Our target was a cupin fold metalloprotein of the WbuC family, from Betaproteobacteria. The site lay on a helix near its C-terminus and the tail that follows, together with neighbouring strands and loops.

The target sequence was: MGIRFFDAALLDGLVAQARTVPRRRAHHNLHTDLGAPAQRLLVAMEPDSYVRPHCHLDPDKAETLILLRGSLGVLTFDADGAVTDTQVIRAGGALPGCDVPPGVWHAIVALESGTVFAEAKAGPYVPLSEAEWGRWAPAETAPAATAYLAAMTGLFTLA

We began with this 90-residue minibinder: GVKELMAAIRDVLDKIDKGLMSKKEIADALKEFQKIFNLPKLFEAANDHIASMDDSPEAMKEIGIIALFVLKYGLKQAEREYARQKARGQ

This is the structural model for those sequences.
Amino acid sequence: MGIRFFDAALLDGLVAQARTVPRRRAHHNLHTDLGAPAQRLLVAMEPDSYVRPHCHLDPDKAETLILLRGSLGVLTFDADGAVTDTQVIRAGGALPGCDVPPGVWHAIVALESGTVFAEAKAGPYVPLSEAEWGRWAPAETAPAATAYLAAMTGLFTLA
Amino acid sequence: GVKELMAAIRDVLDKIDKGLMSKKEIADALKEFQKIFNLPKLFEAANDHIASMDDSPEAMKEIGIIALFVLKYGLKQAEREYARQKARGQ
């Protein structure tokens, strides 16, 4: 079992997957299973992919994002759902990544088609609890999700 | 001033949360605040999206979510401006 390299074919294939599914994002796990103590993955994400605002309450579940292609808008919120800060992170730019501490309400939006980032967090995988979802924001499948995503994206494109 | 703006936004937020505003009243409020904020395109885009929707109960939920998002952001910006004015002694 040799070193596995992230080449253009891998990343192009992941972007193609993201473009063909309703969620408009795709994951490539580098860890072997959901029990792994280090969860590491690549994510391709299209601008119309909606990530519901959320946080991780477990003090071990900080989440690191590093851009490989394109750019993300990163948003933080207070507990009432008001956006408190925005920041763009970009592959090859001055700010190529971020680290999200536990307890921070956040969301991400892809600002370019073909955006790819690496994500690292502690395992094991645990689905978010009801308390960890931003209740002010629509669920991913709700009719309002498209409008909410457009509003979040607007903080980066229409400001 | 900024204090009056904050109070006006809070009043509209409360009314939207309570379901006390029509689609037209929400659009009119966003249009009013658009003229005051340094984010006129954000408020305009929200109103354009709202205008494309009907006012059925389902659509009013989406309208509320959009309006609350932009108004909460506007309130946060107003609060920051007020804090900056207080820190400078006015």

The target's helix offered small and hydrophobic side chains, including A147, Y148, A151 and L155, with the acidic D78 and D85 off to one side. The binder met this surface with its third and fourth helices and the loop leading into the third. The structures were all computed, as was every verdict on whether a mutation strengthened, weakened or preserved binding; nothing was measured. Each variant was made from the best design so far and compared with it.

## Variant 1: E62Y

The E62Y variant was predicted to bind more loosely than the starting design. The binder's E62, on helix 4, rested against the target's P143 and A144, and tyrosine touched the same residues. Trading an acid for an aromatic ring thus found no new partner, though the contacts did not explain why it cost something. We kept glutamate.

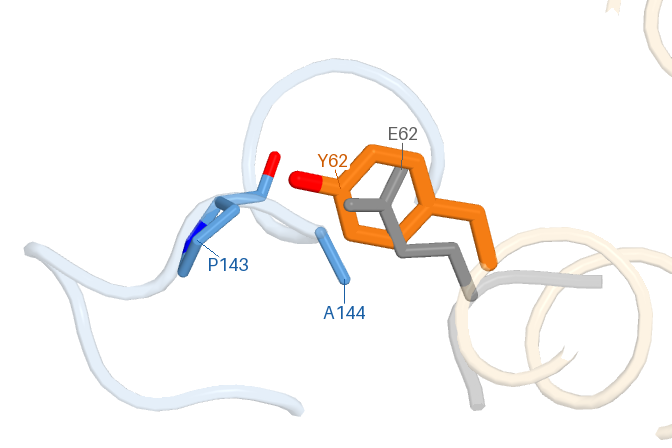
E62Y beside the target's P143 and A144, with the old side chain in gray, the new one in orange and target residues in blue. Here and below, any dashes link polar atoms that lie close in one sampled model; the text follows the consensus of the predictions, so the two can differ.

## Variant 2: F69L

With F69L in place, predicted binding was far weaker. F69, also on helix 4, had nestled among the target's V83, Y148, A151, M152 and L155. With leucine, the complex could not be modelled with confidence, so we had no new contacts to read. Presumably the smaller side chain could not fill that hydrophobic hollow as the ring did, and F69 stayed.

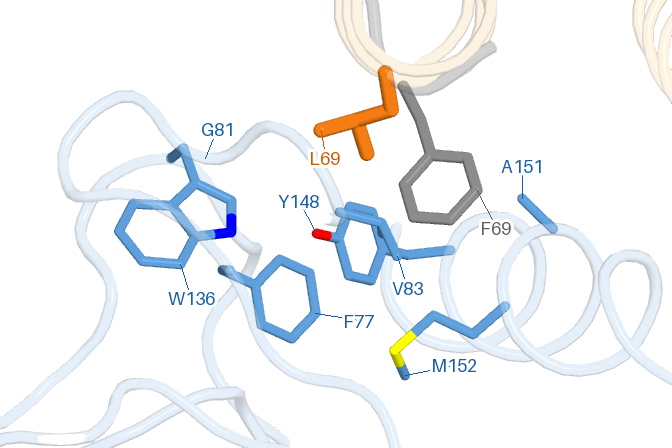
F69L laid onto the earlier design's pose, among target residues including V83, Y148, A151 and M152.

## Variant 3: L39K

The outcome of L39K was a large predicted gain in binding. In the loop before helix 3, leucine had simply leaned on the target's last residue, A159. Lysine kept that contact, lay against L155, and hydrogen-bonded to the backbone of L155 and L158. The binder's K41 also shifted from L158 to A159, making a backbone-to-backbone hydrogen bond, while E62 lost touch with P143.

Why might lysine suit this spot? The end of a helix leaves backbone carbonyls exposed, and a long side chain tipped with an amine can satisfy them, which leucine cannot. This became the best design so far.

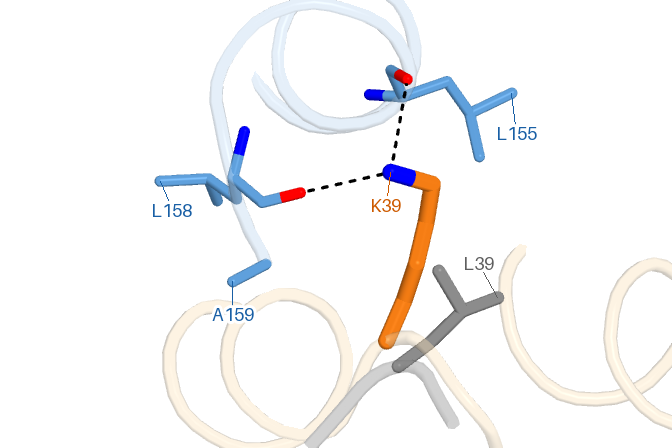
L39K with the target's L155, L158 and A159.

## Variant 4: R80K

R80K came out likely on par with the best design so far. On helix 4, the binder's R80 hydrogen-bonded to the backbone of the target's T84; a salt bridge to D85, seen in the starting model, was already absent. Lysine preserved both the positive charge and the hydrogen bond, and we stayed with arginine.

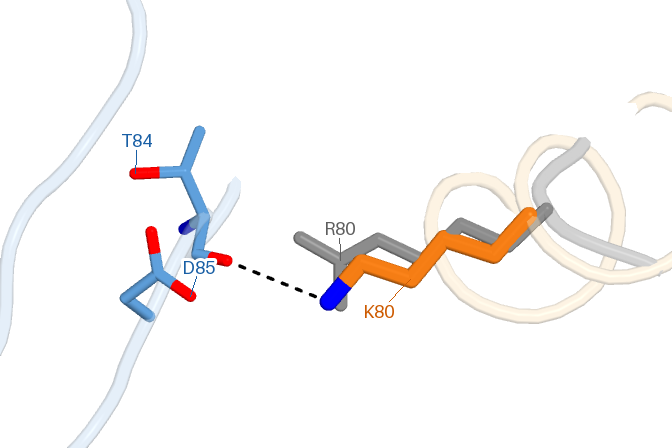
R80K near the target's T84 and D85.

## Variant 5: R80L

With R80L, computed binding was about the same. Leucine gave up the hydrogen bond to T84 and made no lasting contact with the target, and the binder's L42 also lost its contact with L155. This suggested that the bond at position 80 contributed little, perhaps because water could replace it at the edge of the interface. Arginine remained.

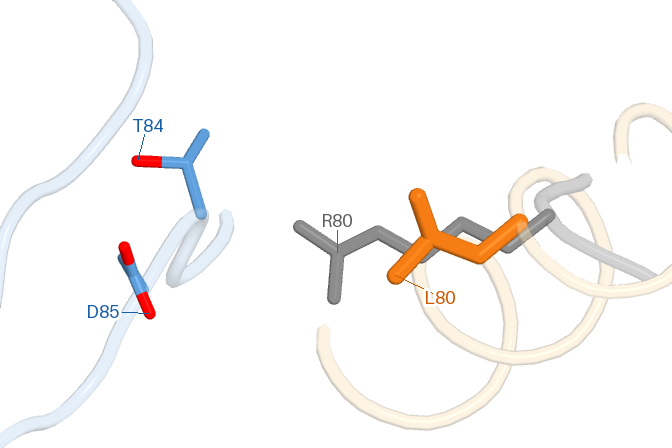
R80L alongside the target's T84 and D85.

## Variant 6: L42I

L42I brought a large loss of predicted binding. The binder's L42, on helix 3, had sat against the target's G154 and L155, whereas isoleucine reached only L155. Although K41 picked up L158, the binder's K39 lost its hydrogen bonds to L155 and L158 and its contact with A159. Isoleucine is as big as leucine but branches closer to the backbone, so the fit here seemed to depend on shape. We kept leucine.

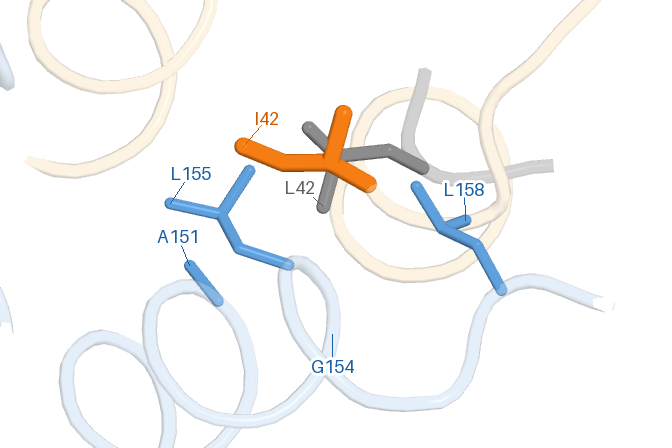
L42I with the target's A151, G154, L155 and L158.

## Variant 7: P40I

The P40I variant was expected to bind far more loosely than the best design so far. The binder's P40, at the start of helix 3, only grazed the target's A159, yet with isoleucine no reliable bound arrangement emerged. So faint a contact could hardly account for that. Proline restricts the backbone and often suits the start of a helix, so it may have been holding its neighbours in position. It was retained.

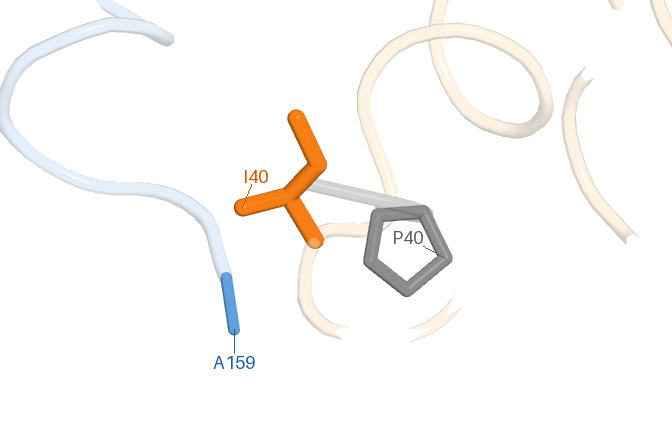
P40I laid onto the earlier design's pose, near the target's A159.

## Variant 8: H49F

With H49F in place, predicted binding was stronger. Further along helix 3, histidine had touched only the target's A147, while phenylalanine covered P143 and A144 as well. The binder's L42 gained A151, and its A45 settled against A150 and A151. In exchange, K39 lost its hydrogen bond to L158 and its contact with A159, and K41 lost its backbone bond to A159.

A broad, nonpolar ring probably suited this patch of proline and alanines better than polar histidine, and seated helix 3 more closely. The design carrying L39K/H49F became the best so far.

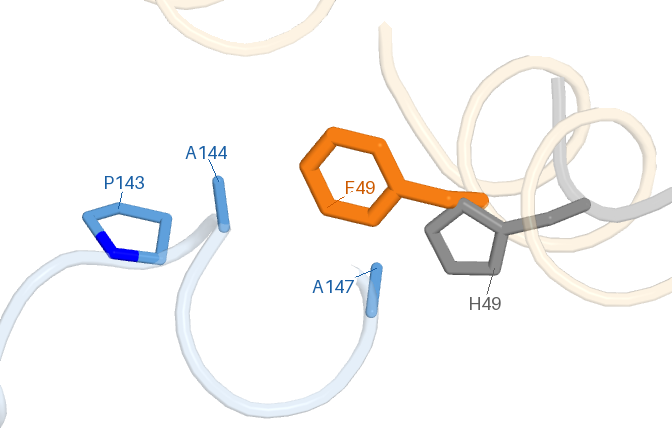
H49F against the target's P143, A144 and A147.

## Variant 9: F49M

The outcome of F49M was a predicted loss of binding. Methionine held on to the target's A147 but let go of P143 and A144. The binder's L42 lost A151, and A45 lost A150 and A151, while the earlier grip of K39 and K41 on the target's tail returned. Being hydrophobic was apparently not enough, as a flexible chain did not cover the patch the way the ring had. F49 stayed.

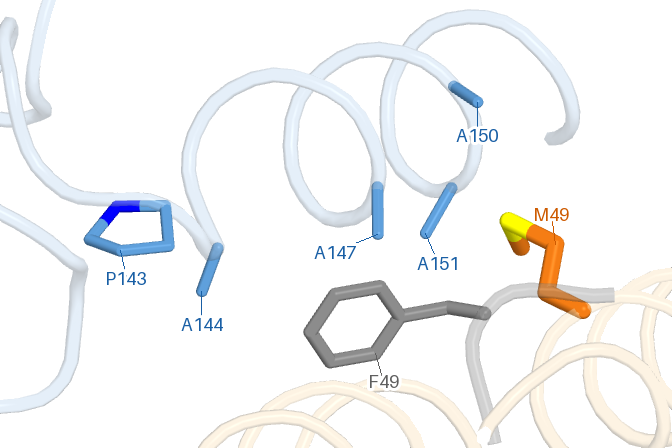
F49M with the target's P143, A144, A147, A150 and A151.

## Variant 10: R80Y

R80Y was predicted to bind about as tightly as the best design so far. Tyrosine, like arginine, hydrogen-bonded to the backbone of the target's T84. Since leucine had done just as well without that bond, the simplest reading was that position 80 cared little about its side chain. We did not adopt the mutation.

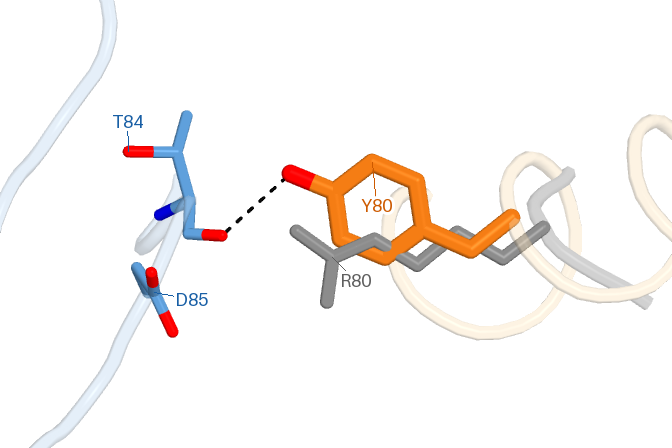
R80Y next to the target's T84 and D85.

## Variant 11: P40N

With P40N, modelled binding was much weaker. Proline by now rested on the target's A159, and asparagine found no stable partner. The binder's K39 lost its hydrogen bond to L155 and A45 came away from A150 and A151, while K39 and K41 picked up A159 and L158, respectively. Those wider shifts fitted the idea that proline organised the start of helix 3, and we kept it.

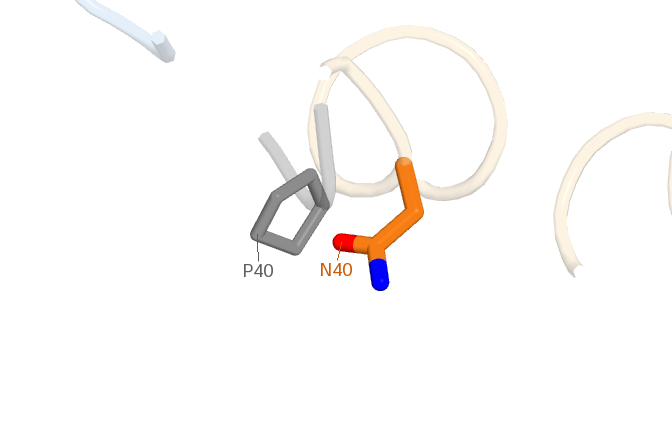
P40N, with the old binder laid onto the new pose and no target residue close enough to be drawn.

## Variant 12: L42W

L42W led to a large drop in predicted binding. Tryptophan kept leucine's contacts with the target's A151 and L155 and added G154, and the binder's Y73 gained V83. But K39 lost its hydrogen bond to L155, and F69 lost contact with that same residue. The bulky ring probably disturbed the fit around L155, so touching more of the target did not help. As with isoleucine, a different shape here cost K39 its hold, and leucine stayed.

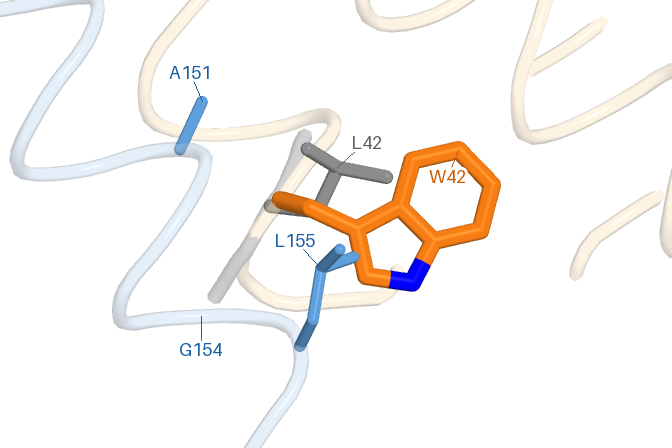
L42W against the target's A151, G154 and L155.

## Variant 13: A45E

The A45E variant was predicted to be a far looser binder. The binder's A45, on helix 3, had fitted against the target's A150 and A151, but glutamate merely brushed A150. F49 lost P143, although K39 regained contact with L155 and a hydrogen bond to L158. Where alanines faced each other across the helices, there was probably neither room for a long side chain nor a partner for its charge. We kept alanine.

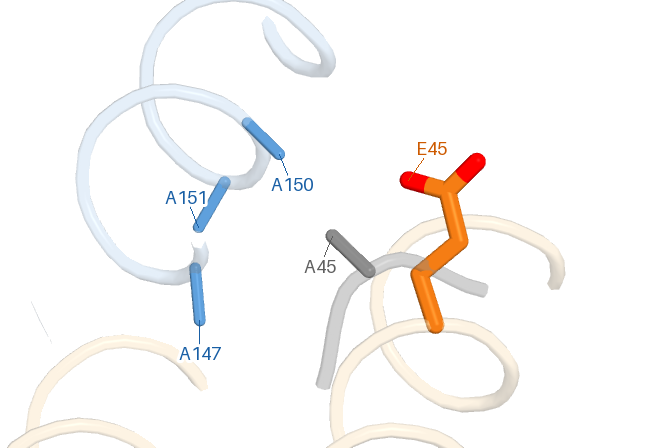
A45E facing the target's A147, A150 and A151.

## Variant 14: R80K

With R80K in place, this time in the design carrying F49, computed binding was about the same as for the best design so far. Lysine again reproduced arginine's hydrogen bond to the backbone of the target's T84. The change on helix 3 had evidently not made this position more selective, and arginine remained.

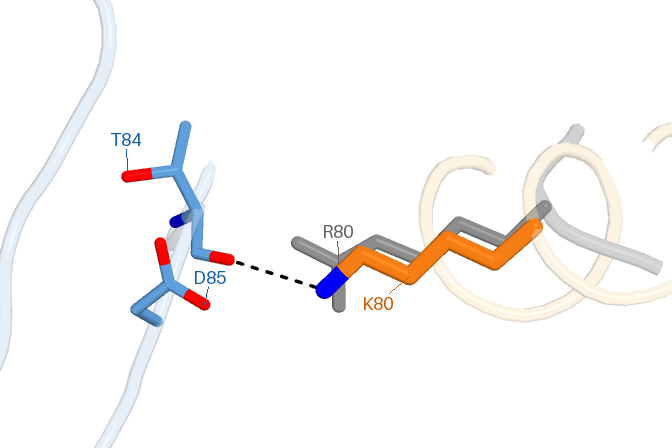
R80K beside the target's T84 and D85.

## Variant 15: Y73F

The outcome of Y73F was no real change in predicted binding. The binder's Y73, on helix 4, lay against the target's L155, and phenylalanine did likewise. The two differ only by a hydroxyl, which therefore seemed dispensable, with the ring supplying the contact. We stayed with tyrosine.

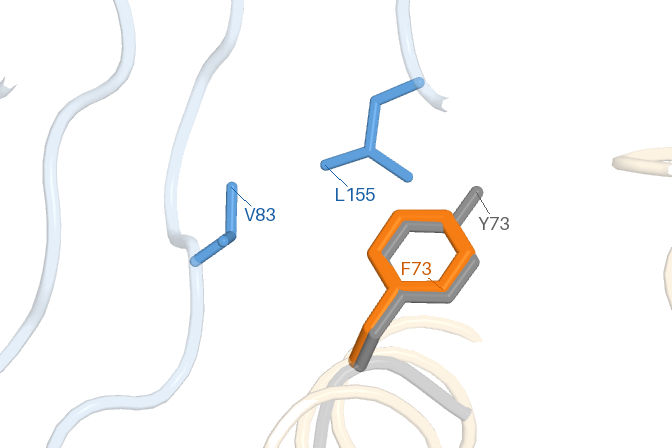
Y73F near the target's V83 and L155.

## Variant 16: P40M

P40M was expected to bind far less tightly than the best design so far. Methionine lost proline's contact with the target's A159 and made no steady one of its own. Further off, the binder's A45 lost A151 and F69 lost L155. Branched, polar and flexible replacements had all fared badly, which pointed to proline's backbone constraint as the likely common factor. P40 was kept.

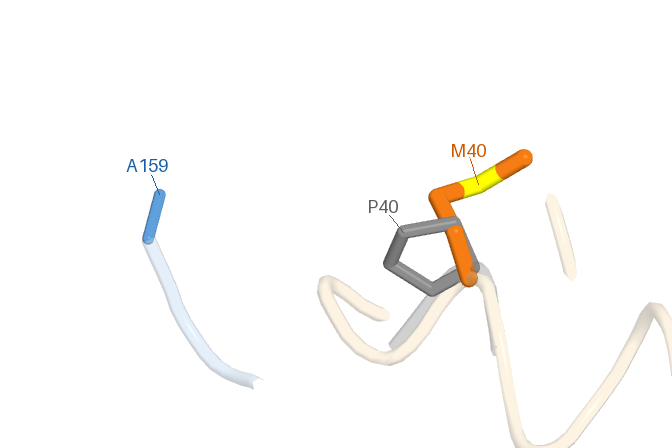
P40M near the target's A159.

## Variant 17: F49L

With F49L, predicted binding was far weaker. Like methionine, leucine reached the target's A147 but not P143 or A144. The binder's L42 again lost A151, and A45 lost A150 and A151, as K39 and K41 returned to their earlier contacts with the tail. This supported the need for a broad hydrophobic ring, though the contacts did not explain why leucine cost more than methionine. We retained F49.

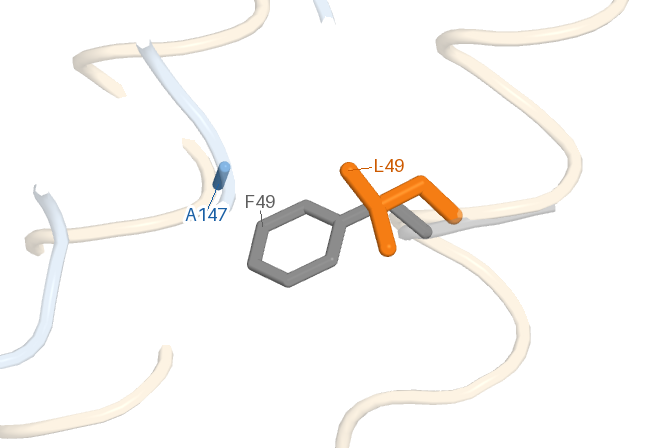
F49L, with the old binder laid onto the new pose, beside the target's A147.

## Variant 18: V2I

V2I produced no real change in predicted binding. Position 2 lay on the binder's first helix, where neither valine nor isoleucine made sustained contact with the target. A conservative swap outside the interface had little to act on, and we left valine in place.

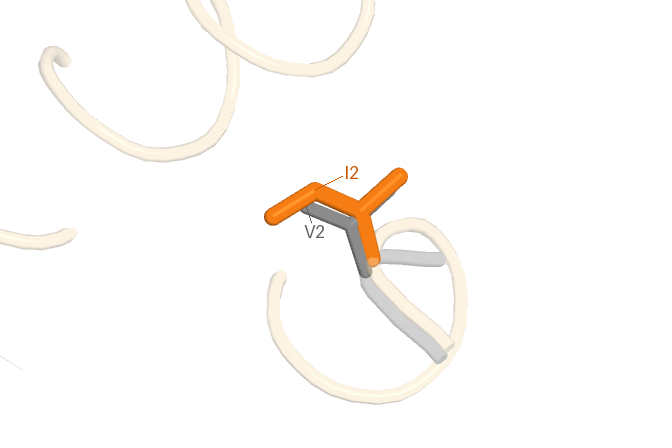
V2I, with no target residue close enough to be drawn.

## The design and its target

The best design overall carried L39K/H49F. It was predicted to bind far more strongly than the starting design, and its interface was modelled with confidence.

Its sequence was: GVKELMAAIRDVLDKIDKGLMSKKEIADALKEFQKIFNKPKLFEAANDFIASMDDSPEAMKEIGIIALFVLKYGLKQAEREYARQKARGQ

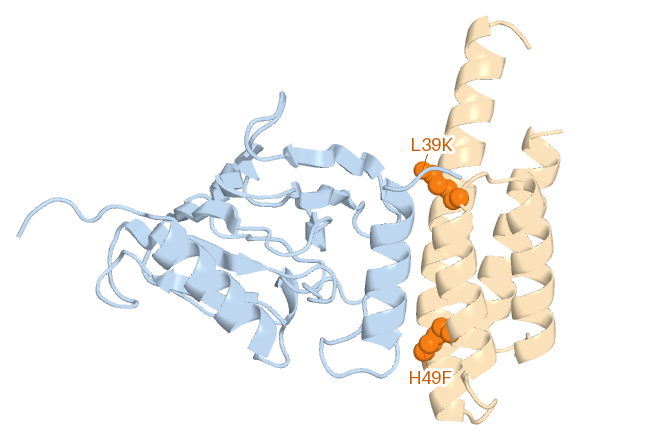
The whole final complex, with the target in pale blue, the binder in pale orange and the side chains changed by L39K/H49F as orange spheres.

So what did this target want? The predictions favored close hydrophobic packing along its C-terminal helix, anchored by phenylalanine at binder position 69, among the target's V83, Y148, A151, M152 and L155, and at position 49, across P143, A144 and A147. Between those patches, they favored leucine at 42 and a small alanine at 45. At the helix's end, they favored lysine at 39, bonding to the backbone of L155, followed by proline at 40.

Glutamate was preferred to tyrosine at binder position 62, either aromatic ring tried served at 73, and 80 accepted every substitution made. The binder's K41, I65, I66, K72 and K76 also touched the target, the last through a salt bridge to D78, but their importance went untested.

The changes to avoid, on these predictions, were swapping either anchoring phenylalanine for a non-aromatic side chain, altering the shape at 42, putting a long acidic residue at 45, and removing the proline at 40.